The starting design is a 118-residue nanobody modelled against the bacterial ribosomal silencing factor RsfS. Its CDR2 and CDR3 loops lie across a surface of strands, loops and helices, with support from CDR1 and the framework.

Target sequence: MAVTPFELARIAAVAADDKKAKDILVLDLSDQTDVCDYFVICTGDNARMADSIVDEIREKIRKNTGLSPLSTEGREGLKWILVDYGSVVVHVFQPEVRDYYRLERLWEDAPRVDVGLEA

Starting nanobody: EVQLVESGGGLVQPGGSLTLSCAASGFTLSEYITAWYRQAPGKKRELVAGVLPNGITGYMDSVKGRFTISRDNAKNSVYLQMNSLRAEDTAVYYCAAPDLEDPDSDYWGQGTLVTVSS

Computed backbone of the complex, before any changes:
């Protein structure tokens, strides 16, 4: 059974939340591009936390769907990691880099998606 | 040598158009997130538009519908097409290519001035 893009984004967001990622956003890009359907954006406070978030996301997605990323960028520096699953693109930032570039604001108009994370 | 060079700035009347170019040398621009920023006199630098390595584009609300970012991989360049220009678009425009593997060594151009005046 193929996983939907929404379910993939939800698994990523839940995995990030399980590792205490901050400022988790899931954005619906389906009306803005045909390249992907969702962004999942979150913050890890330091390199260890960012790495742990990425590991959990990859493990949970692999376990639940069998999928591996099409590409991963930023794993050596751990300040801004981009994990591309095709229909879902995951961004994990450390706070300074997120604040310096503020790139998520380019899609601020995209509808925010509620994936059922705890308060 | 690793370099980003902006060009295409100039003086234009309100409602006019300009195309900015950002040419990269010494690295493959399509492997990076590329973004345009601008800085008006006495203001902080602000984000304008960006393109991801996979081609997804995004825009700040202030320019959405008026500006278009594009990338030409064969020319190793990114462009900003600016239409319906307004006085508040007056700024020095910079392109940047953050290195996700080493964000401390991000690449920035020197800037190109755009002046929109009646």
């Amino acid at each position: 059974m193929a996983v939907t893009p929404f379910e993939l984004a939800r698994i990523a967001a839940v995995a990030a939340d399980d590792k205490k990622a901050k400022d988790i956003l899931v954005l619906d890009l389906s009306d803005q591009t045909d390249v992907c359907d969702y962004f999942v954006i979150c913050t890890g406070d330091n390199a260890r936390m960012a790495d742990s978030i990425v590991d959990e996301i990859r493990e949970k997605i692999r376990k639940n769907t069998g999928l591996s990323p099409l590409s991963t960028e930023g794993r050596e520096g751990l300040k801004w990691i981009l994990v591309d699953y095709g229909s879902v693109v995951v961004h994990v930032f450390q706070p300074e880099v997120r604040d310096y570039y503020r790139l998520e604001r380019l899609w601020e108009d995209a509808p925010r998606v509620d994936v059922g994370l705890e308060a | 040598e690793v370099q980003l060079v902006e060009s295409g700035g100039g003086l234009v009347q309100p409602g006019g158009s300009l195309t900015l170019s950002c040419a990269a040398s010494g690295f493959t621009l399509s492997e990076y997130i590329t973004a345009w920023y601008r800085q008006a006199p006495g203001k902080k630098r602000e984000l304008v538009a960006g393109v991801l390595p996979n081609g997804i584009t995004g825009y700040m609300d202030s320019v959405k519908g008026r500006f278009t970012i594009s990338r030409d991989n064969a020319k190793n360049s990114v462009y900003l097409q600016m239409n319906s220009l307004r006085a508040e678009d007056t700024a020095v425009y910079y392109c940047a290519a953050p290195d996700l593997e080493d964000p401390d060594s991000d690449y920035w151009g020197q800037g190109t001035l755009v002046t929109v005046s009646s």

Every structure and binding outcome here comes from computation, not experiment. Numbering runs sequentially along each chain, without an antibody scheme.

In the binder's CDR2, Leu52 and Ile56 rest against target Phe39 and Trp107. Binder Ile33, Pro98 and Leu100 gather around target Trp80, while binder Asp106 hydrogen-bonds to target Tyr101. Each step mutates the current lead, the best binder so far.

Step 1. What do G50S, P103L and D106Y do together?

Prediction: A large loss. In the current lead, Gly50 grazes target Leu106, Pro103 meets target Lys79 and Val97, and Asp106 bonds to target Tyr101. The variant cannot be placed reliably, so crowding or a lost hydrogen bond are only possible explanations.

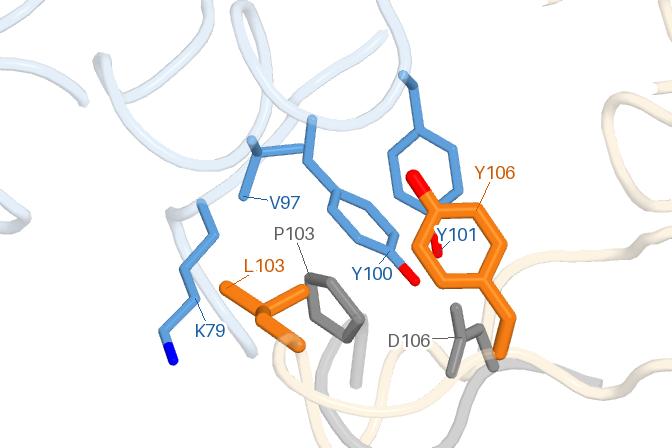
P103L and D106Y are overlaid on the earlier pose near target Lys79, Val97 and Tyr101, with old side chains gray, new ones orange and target residues blue. The close-ups each come from a single predicted structure, whose polar contacts are dashed; the text goes by what most predictions agree on, which may be fewer bonds.

Step 2. How does CDR2 take T57V and Y59I?

Prediction: Little change, so the current lead stays. Val57 keeps the backbone hydrogen bond to target Trp107, which needs no threonine hydroxyl. Ile59 loses the backbone bond to target Leu106, at no evident cost.

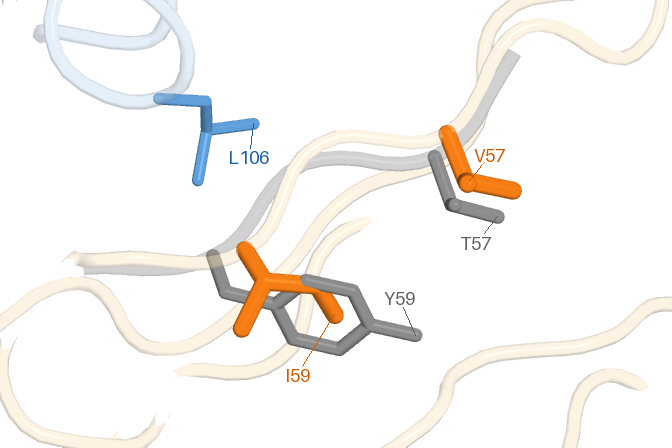
Y59I and T57V are shown with target Leu106.

Step 3. What follows from I56Y, G58F and E101H?

Prediction: The loss is large. Binder Ile56 sat among target Val35, Phe39 and Trp107, Gly58 brushed target Leu106 and Trp107, and Glu101 bonded to the backbone of target Gly74 and Glu76. Two new rings may overfill the CDR2 interface, but no dependable pose confirms this.

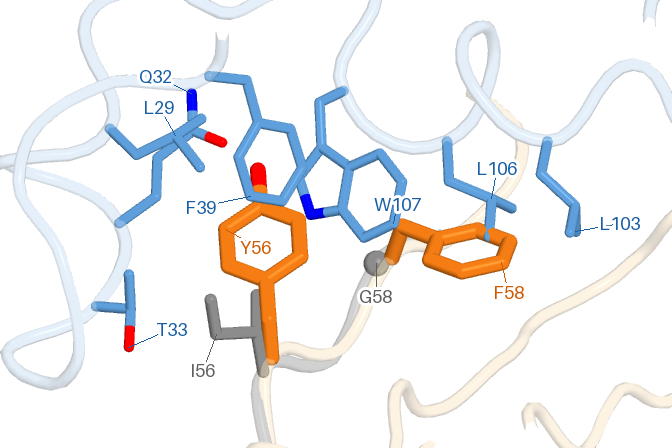
I56Y and G58F are overlaid on the earlier pose near target Phe39, Leu106 and Trp107.

Step 4. What happens with L100S and E101H in CDR3?

Prediction: Neither gain nor loss, and neither mutation is kept. Ser100 gives up leucine's contacts with target Glu73, Trp80 and Leu82, and His101 releases the target loop. New contacts elsewhere, including binder Pro53 against target Glu73, may compensate, as may removing a negative charge near target acids.

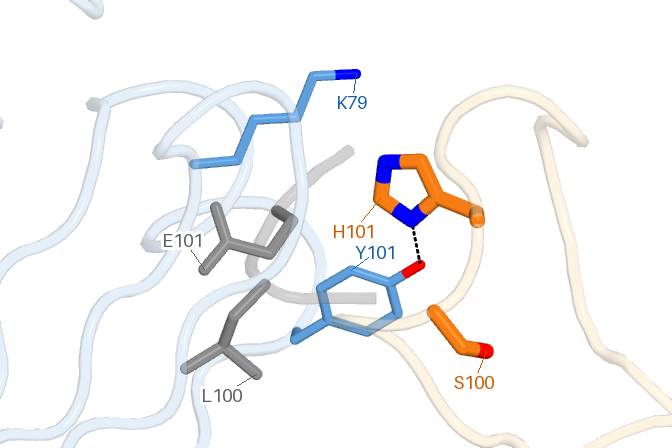
E101H and L100S appear near target Lys79 and Tyr101, with the old binder overlaid on the new pose.

Step 5. What does E101N do alone?

Prediction: Essentially no change, so Glu101 stays. Asparagine removes the like-charge pairing with target Glu73 and Glu76. It still bonds to the backbone of target Glu76 but no longer to that of Gly74, so the effects may cancel.

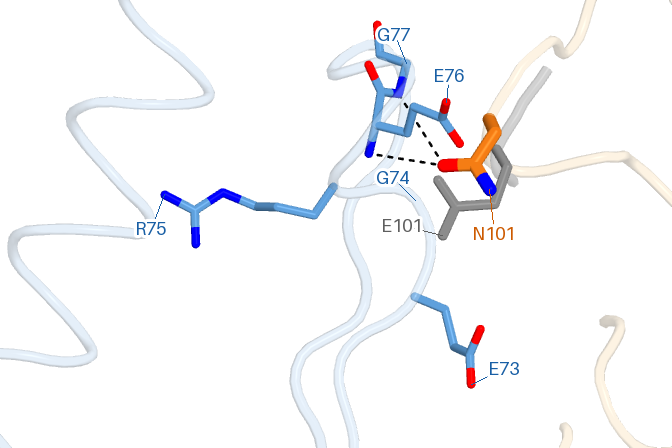
E101N is shown beside target residues Glu73 through Gly77.

Step 6. How do I33V and G50I fare?

Prediction: They bring a large loss, with no trustworthy pose. Binder Ile33 contacted target Trp80 and Leu103, and Gly50 lay beside target Leu106. Both variants replacing Gly50 have now fared badly, suggesting little room there, though neither isolates that mutation.

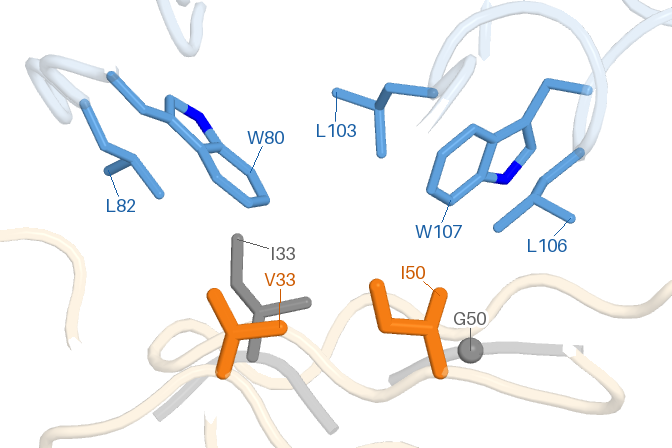
I33V and G50I are shown with target Trp80, Leu103 and Leu106.

Step 7. What is the effect of Y59M?

Prediction: The design holds level, and the current lead stands. Met59 makes the same backbone hydrogen bond to target Leu106 as tyrosine did. Together with step 2, this suggests the aromatic ring is dispensable.

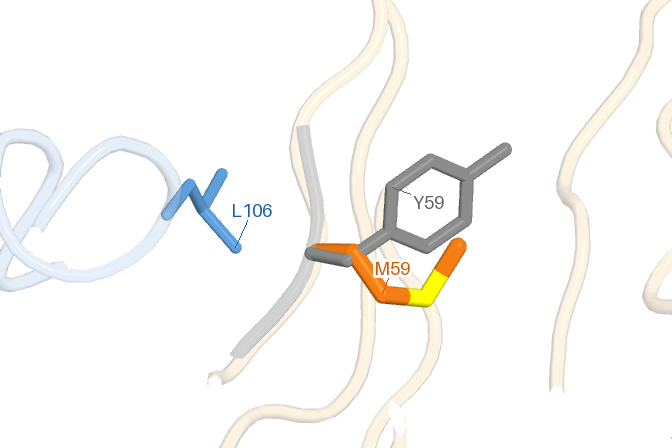
Y59M is shown beside target Leu106.

Step 8. What comes of G58R, L100I and E101R?

Prediction: A large loss, and the binder's placement becomes uncertain. Arg101 might seem suited to target Glu73 and Glu76, and Ile100 remains hydrophobic. As in step 3, however, a bulky residue replaces binder Gly58 beside target Leu106 and Trp107, making crowding a plausible but unproven cause.

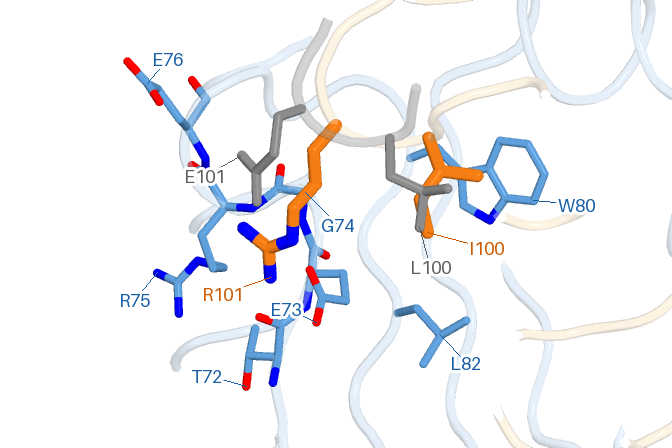
E101R and L100I are overlaid on the earlier pose near target Glu73, Glu76 and Trp80.

Step 9. How does the binder respond to I56L and L100V?

Prediction: No appreciable change, and neither is adopted. Leu56 keeps target Thr33, Phe39 and Trp107 but loses Val35 and Cys36. The shorter Val100 keeps target Glu73 and Trp80 but loses Leu82. Staying against the aromatic residues may be enough.

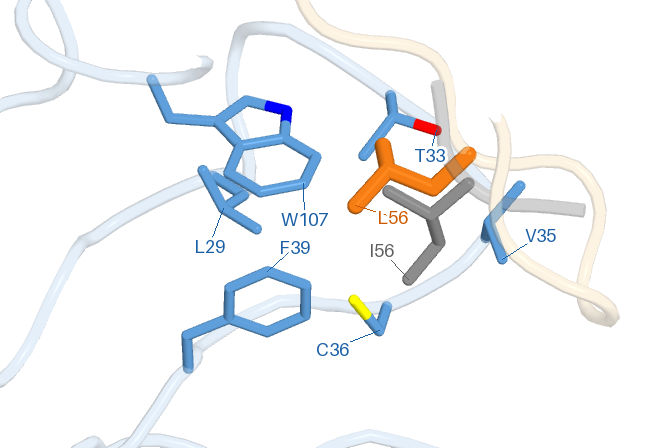
I56L is shown among target Thr33, Val35, Phe39 and Trp107.

Step 10. What about G50M, N54Y and I56V?

Prediction: This CDR2 trio gives a large loss and no credible pose. Binder Asn54 and Ile56 both touched target Val35, so those contacts may be disturbed. Replacing binder Gly50 is again a suspect, but the three effects cannot be separated.

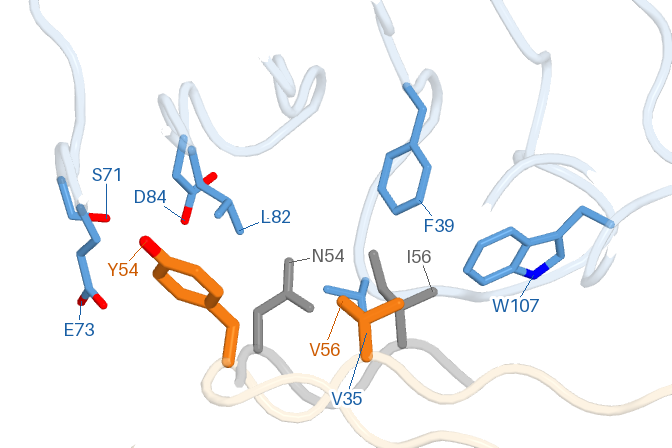
I56V and N54Y are shown with target Val35, Phe39, Asp84 and Trp107.

Step 11. Where do E31T, E101D and P103V leave the design?

Prediction: About where it was, so none carries forward. Binder position 31 has no lasting contact either way. Asp101 bonds to the backbone of target Gly74, Arg75 and Glu76 but remains near the last one's negative charge. Val103 preserves proline's contacts with target Lys79 and Val97.

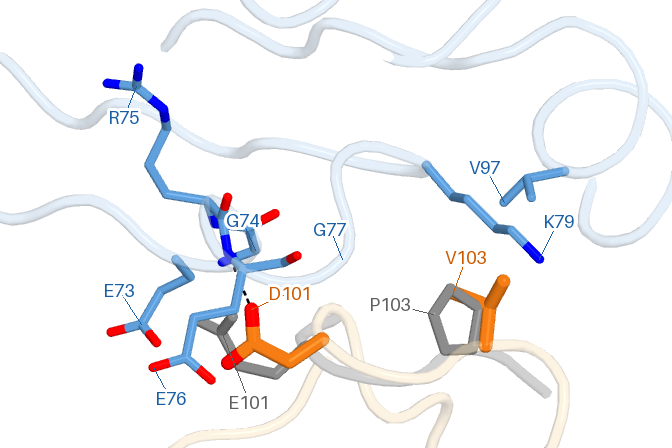
E101D and P103V are shown with target Gly74, Glu76, Lys79 and Val97.

Step 12. What does P98F do in CDR3?

Prediction: No clear gain or loss, and proline stays. Phe98 retains the contact with target Tyr101 but drops the one with Trp80. The larger ring seems tolerated without offering a better fit.

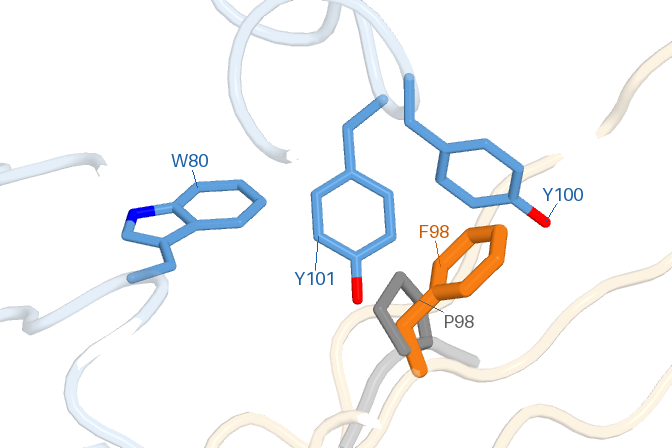
P98F is shown with target Trp80, Tyr100 and Tyr101.

Step 13. How do T57I and E101W compare with the current lead?

Prediction: Roughly even, and both are set aside. Binder positions 57 and 59 lose their backbone bonds, Trp101 only skims target Tyr101, and Leu100 leaves target Glu73 and Trp80. Binder Tyr37 and Pro103 gain packing against target tyrosines, but the contacts do not fully explain the tie.

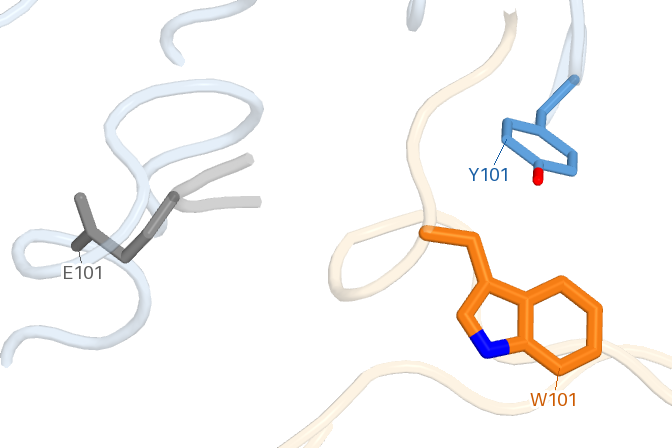
E101W appears near target Tyr101, with the old binder overlaid on the new pose.

Step 14. What results from Y59D and D106L?

Prediction: A large loss, leaving no reliable pose. The binder's new Leu106 cannot reproduce aspartate's side-chain hydrogen bond to target Tyr101. Step 1 also replaced that aspartate, which hints that it matters, although the new charge at binder position 59 could contribute.

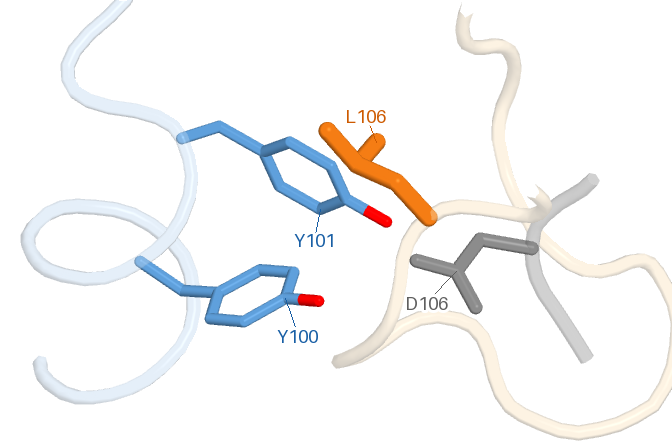
D106L is overlaid on the earlier pose near target Tyr100 and Tyr101.

Step 15. What happens with Y32R and P53I?

Prediction: A gain, and both enter the current lead. In CDR1, neither Tyr32 nor Arg32 holds a steady contact. In CDR2, Ile53 lightly reaches target Glu73 and Leu82, where proline had no stable partner. Extra nonpolar surface against these strands may help, but such faint contact does not settle which mutation matters.

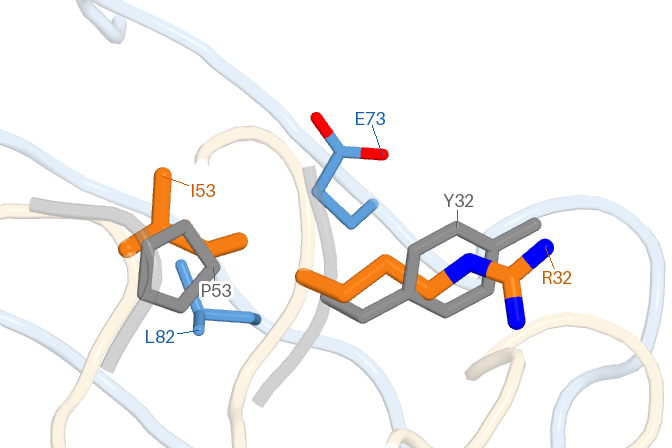
P53I and Y32R are shown with target Glu73 and Leu82.

Step 16. How do I33V, P98I and S105L fare?

Prediction: Together they yield a gain, and all carry forward. Val33 still meets target Trp80, Ile98 still meets target Trp80 and Tyr101, and Leu105 loses serine's faint touch on that tyrosine. Elsewhere, binder Leu47, Ile53 and Pro103 settle against target Leu103, Glu73 and Tyr101, respectively. Binder Tyr37 loses its hydrogen bond, and Asn54 and Ile56 shed some packing. The benefit may come from a subtle reseating. Val33's presence here also points toward G50I as the problem in step 6.

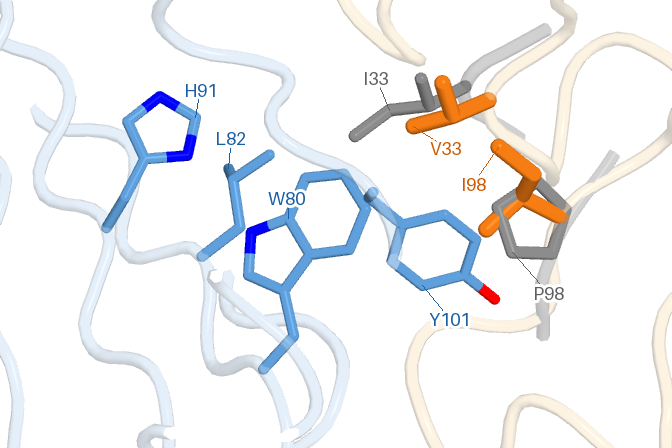
P98I and I33V are shown with target Trp80, Leu82 and Tyr101.

Step 17. What does I56V do alone?

Prediction: A gain, making this the current lead. Valine, one carbon smaller, keeps target Val35, Phe39 and Trp107 and exchanges Cys36 for Thr33. Binder Asn54 regains target Val35, suggesting that CDR2 sits more snugly. The loss in step 10 therefore more likely came from the accompanying mutations, although the background differed.

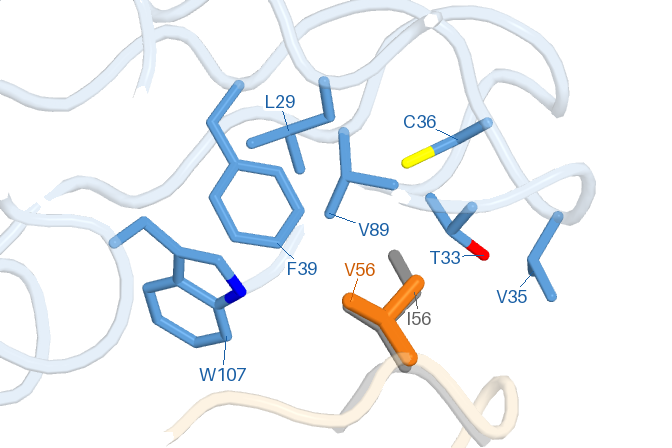
I56V is shown among target Thr33, Val35, Phe39 and Trp107.

The best design overall combines Y32R, I33V, P53I, I56V, P98I and S105L. It shows a large predicted gain over the start and has a confidently modelled interface.

Final nanobody: EVQLVESGGGLVQPGGSLTLSCAASGFTLSERVTAWYRQAPGKKRELVAGVLINGVTGYMDSVKGRFTISRDNAKNSVYLQMNSLRAEDTAVYYCAAIDLEDPDLDYWGQGTLVTVSS

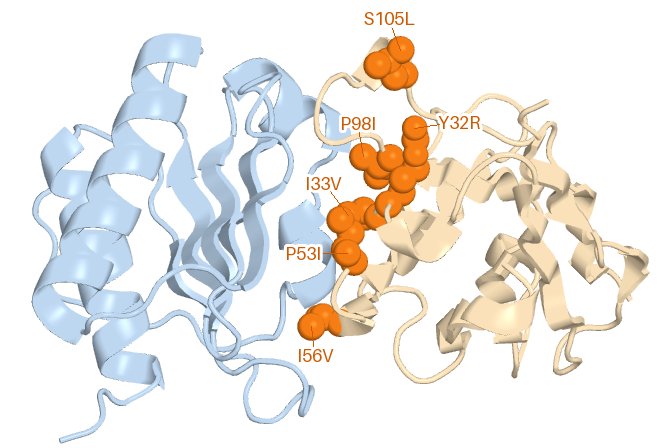
The final complex shows the target in pale blue and the binder in pale orange, with side chains that differ from the start as orange spheres.

For this target, the predictions favor aliphatic side chains against its aromatic surface. Binder Leu52 and Val56 cover target Phe39 and Trp107, with valine at 56 the only improvement demonstrated in isolation. Binder Val33, Ile98 and Leu100 surround target Trp80, and Ile53 leans on target Glu73. From the binder's framework, Leu47 and Met60 cover the helix bearing target Leu106.

The favored design also keeps polar links: binder Asp106 to target Tyr101, backbone bonds from binder positions 57 and 59, and salt bridges from binder Lys64 and Asp102 to target Asp109 and Lys79, respectively. Binder positions 57, 59, 100 and 101 accept several side chains with no predicted gain.

The predictions argue against enlarging binder Gly50 or Gly58, or replacing Asp106 with a bulky, uncharged residue. Every variant that did so suffered a large predicted loss, though always alongside other mutations.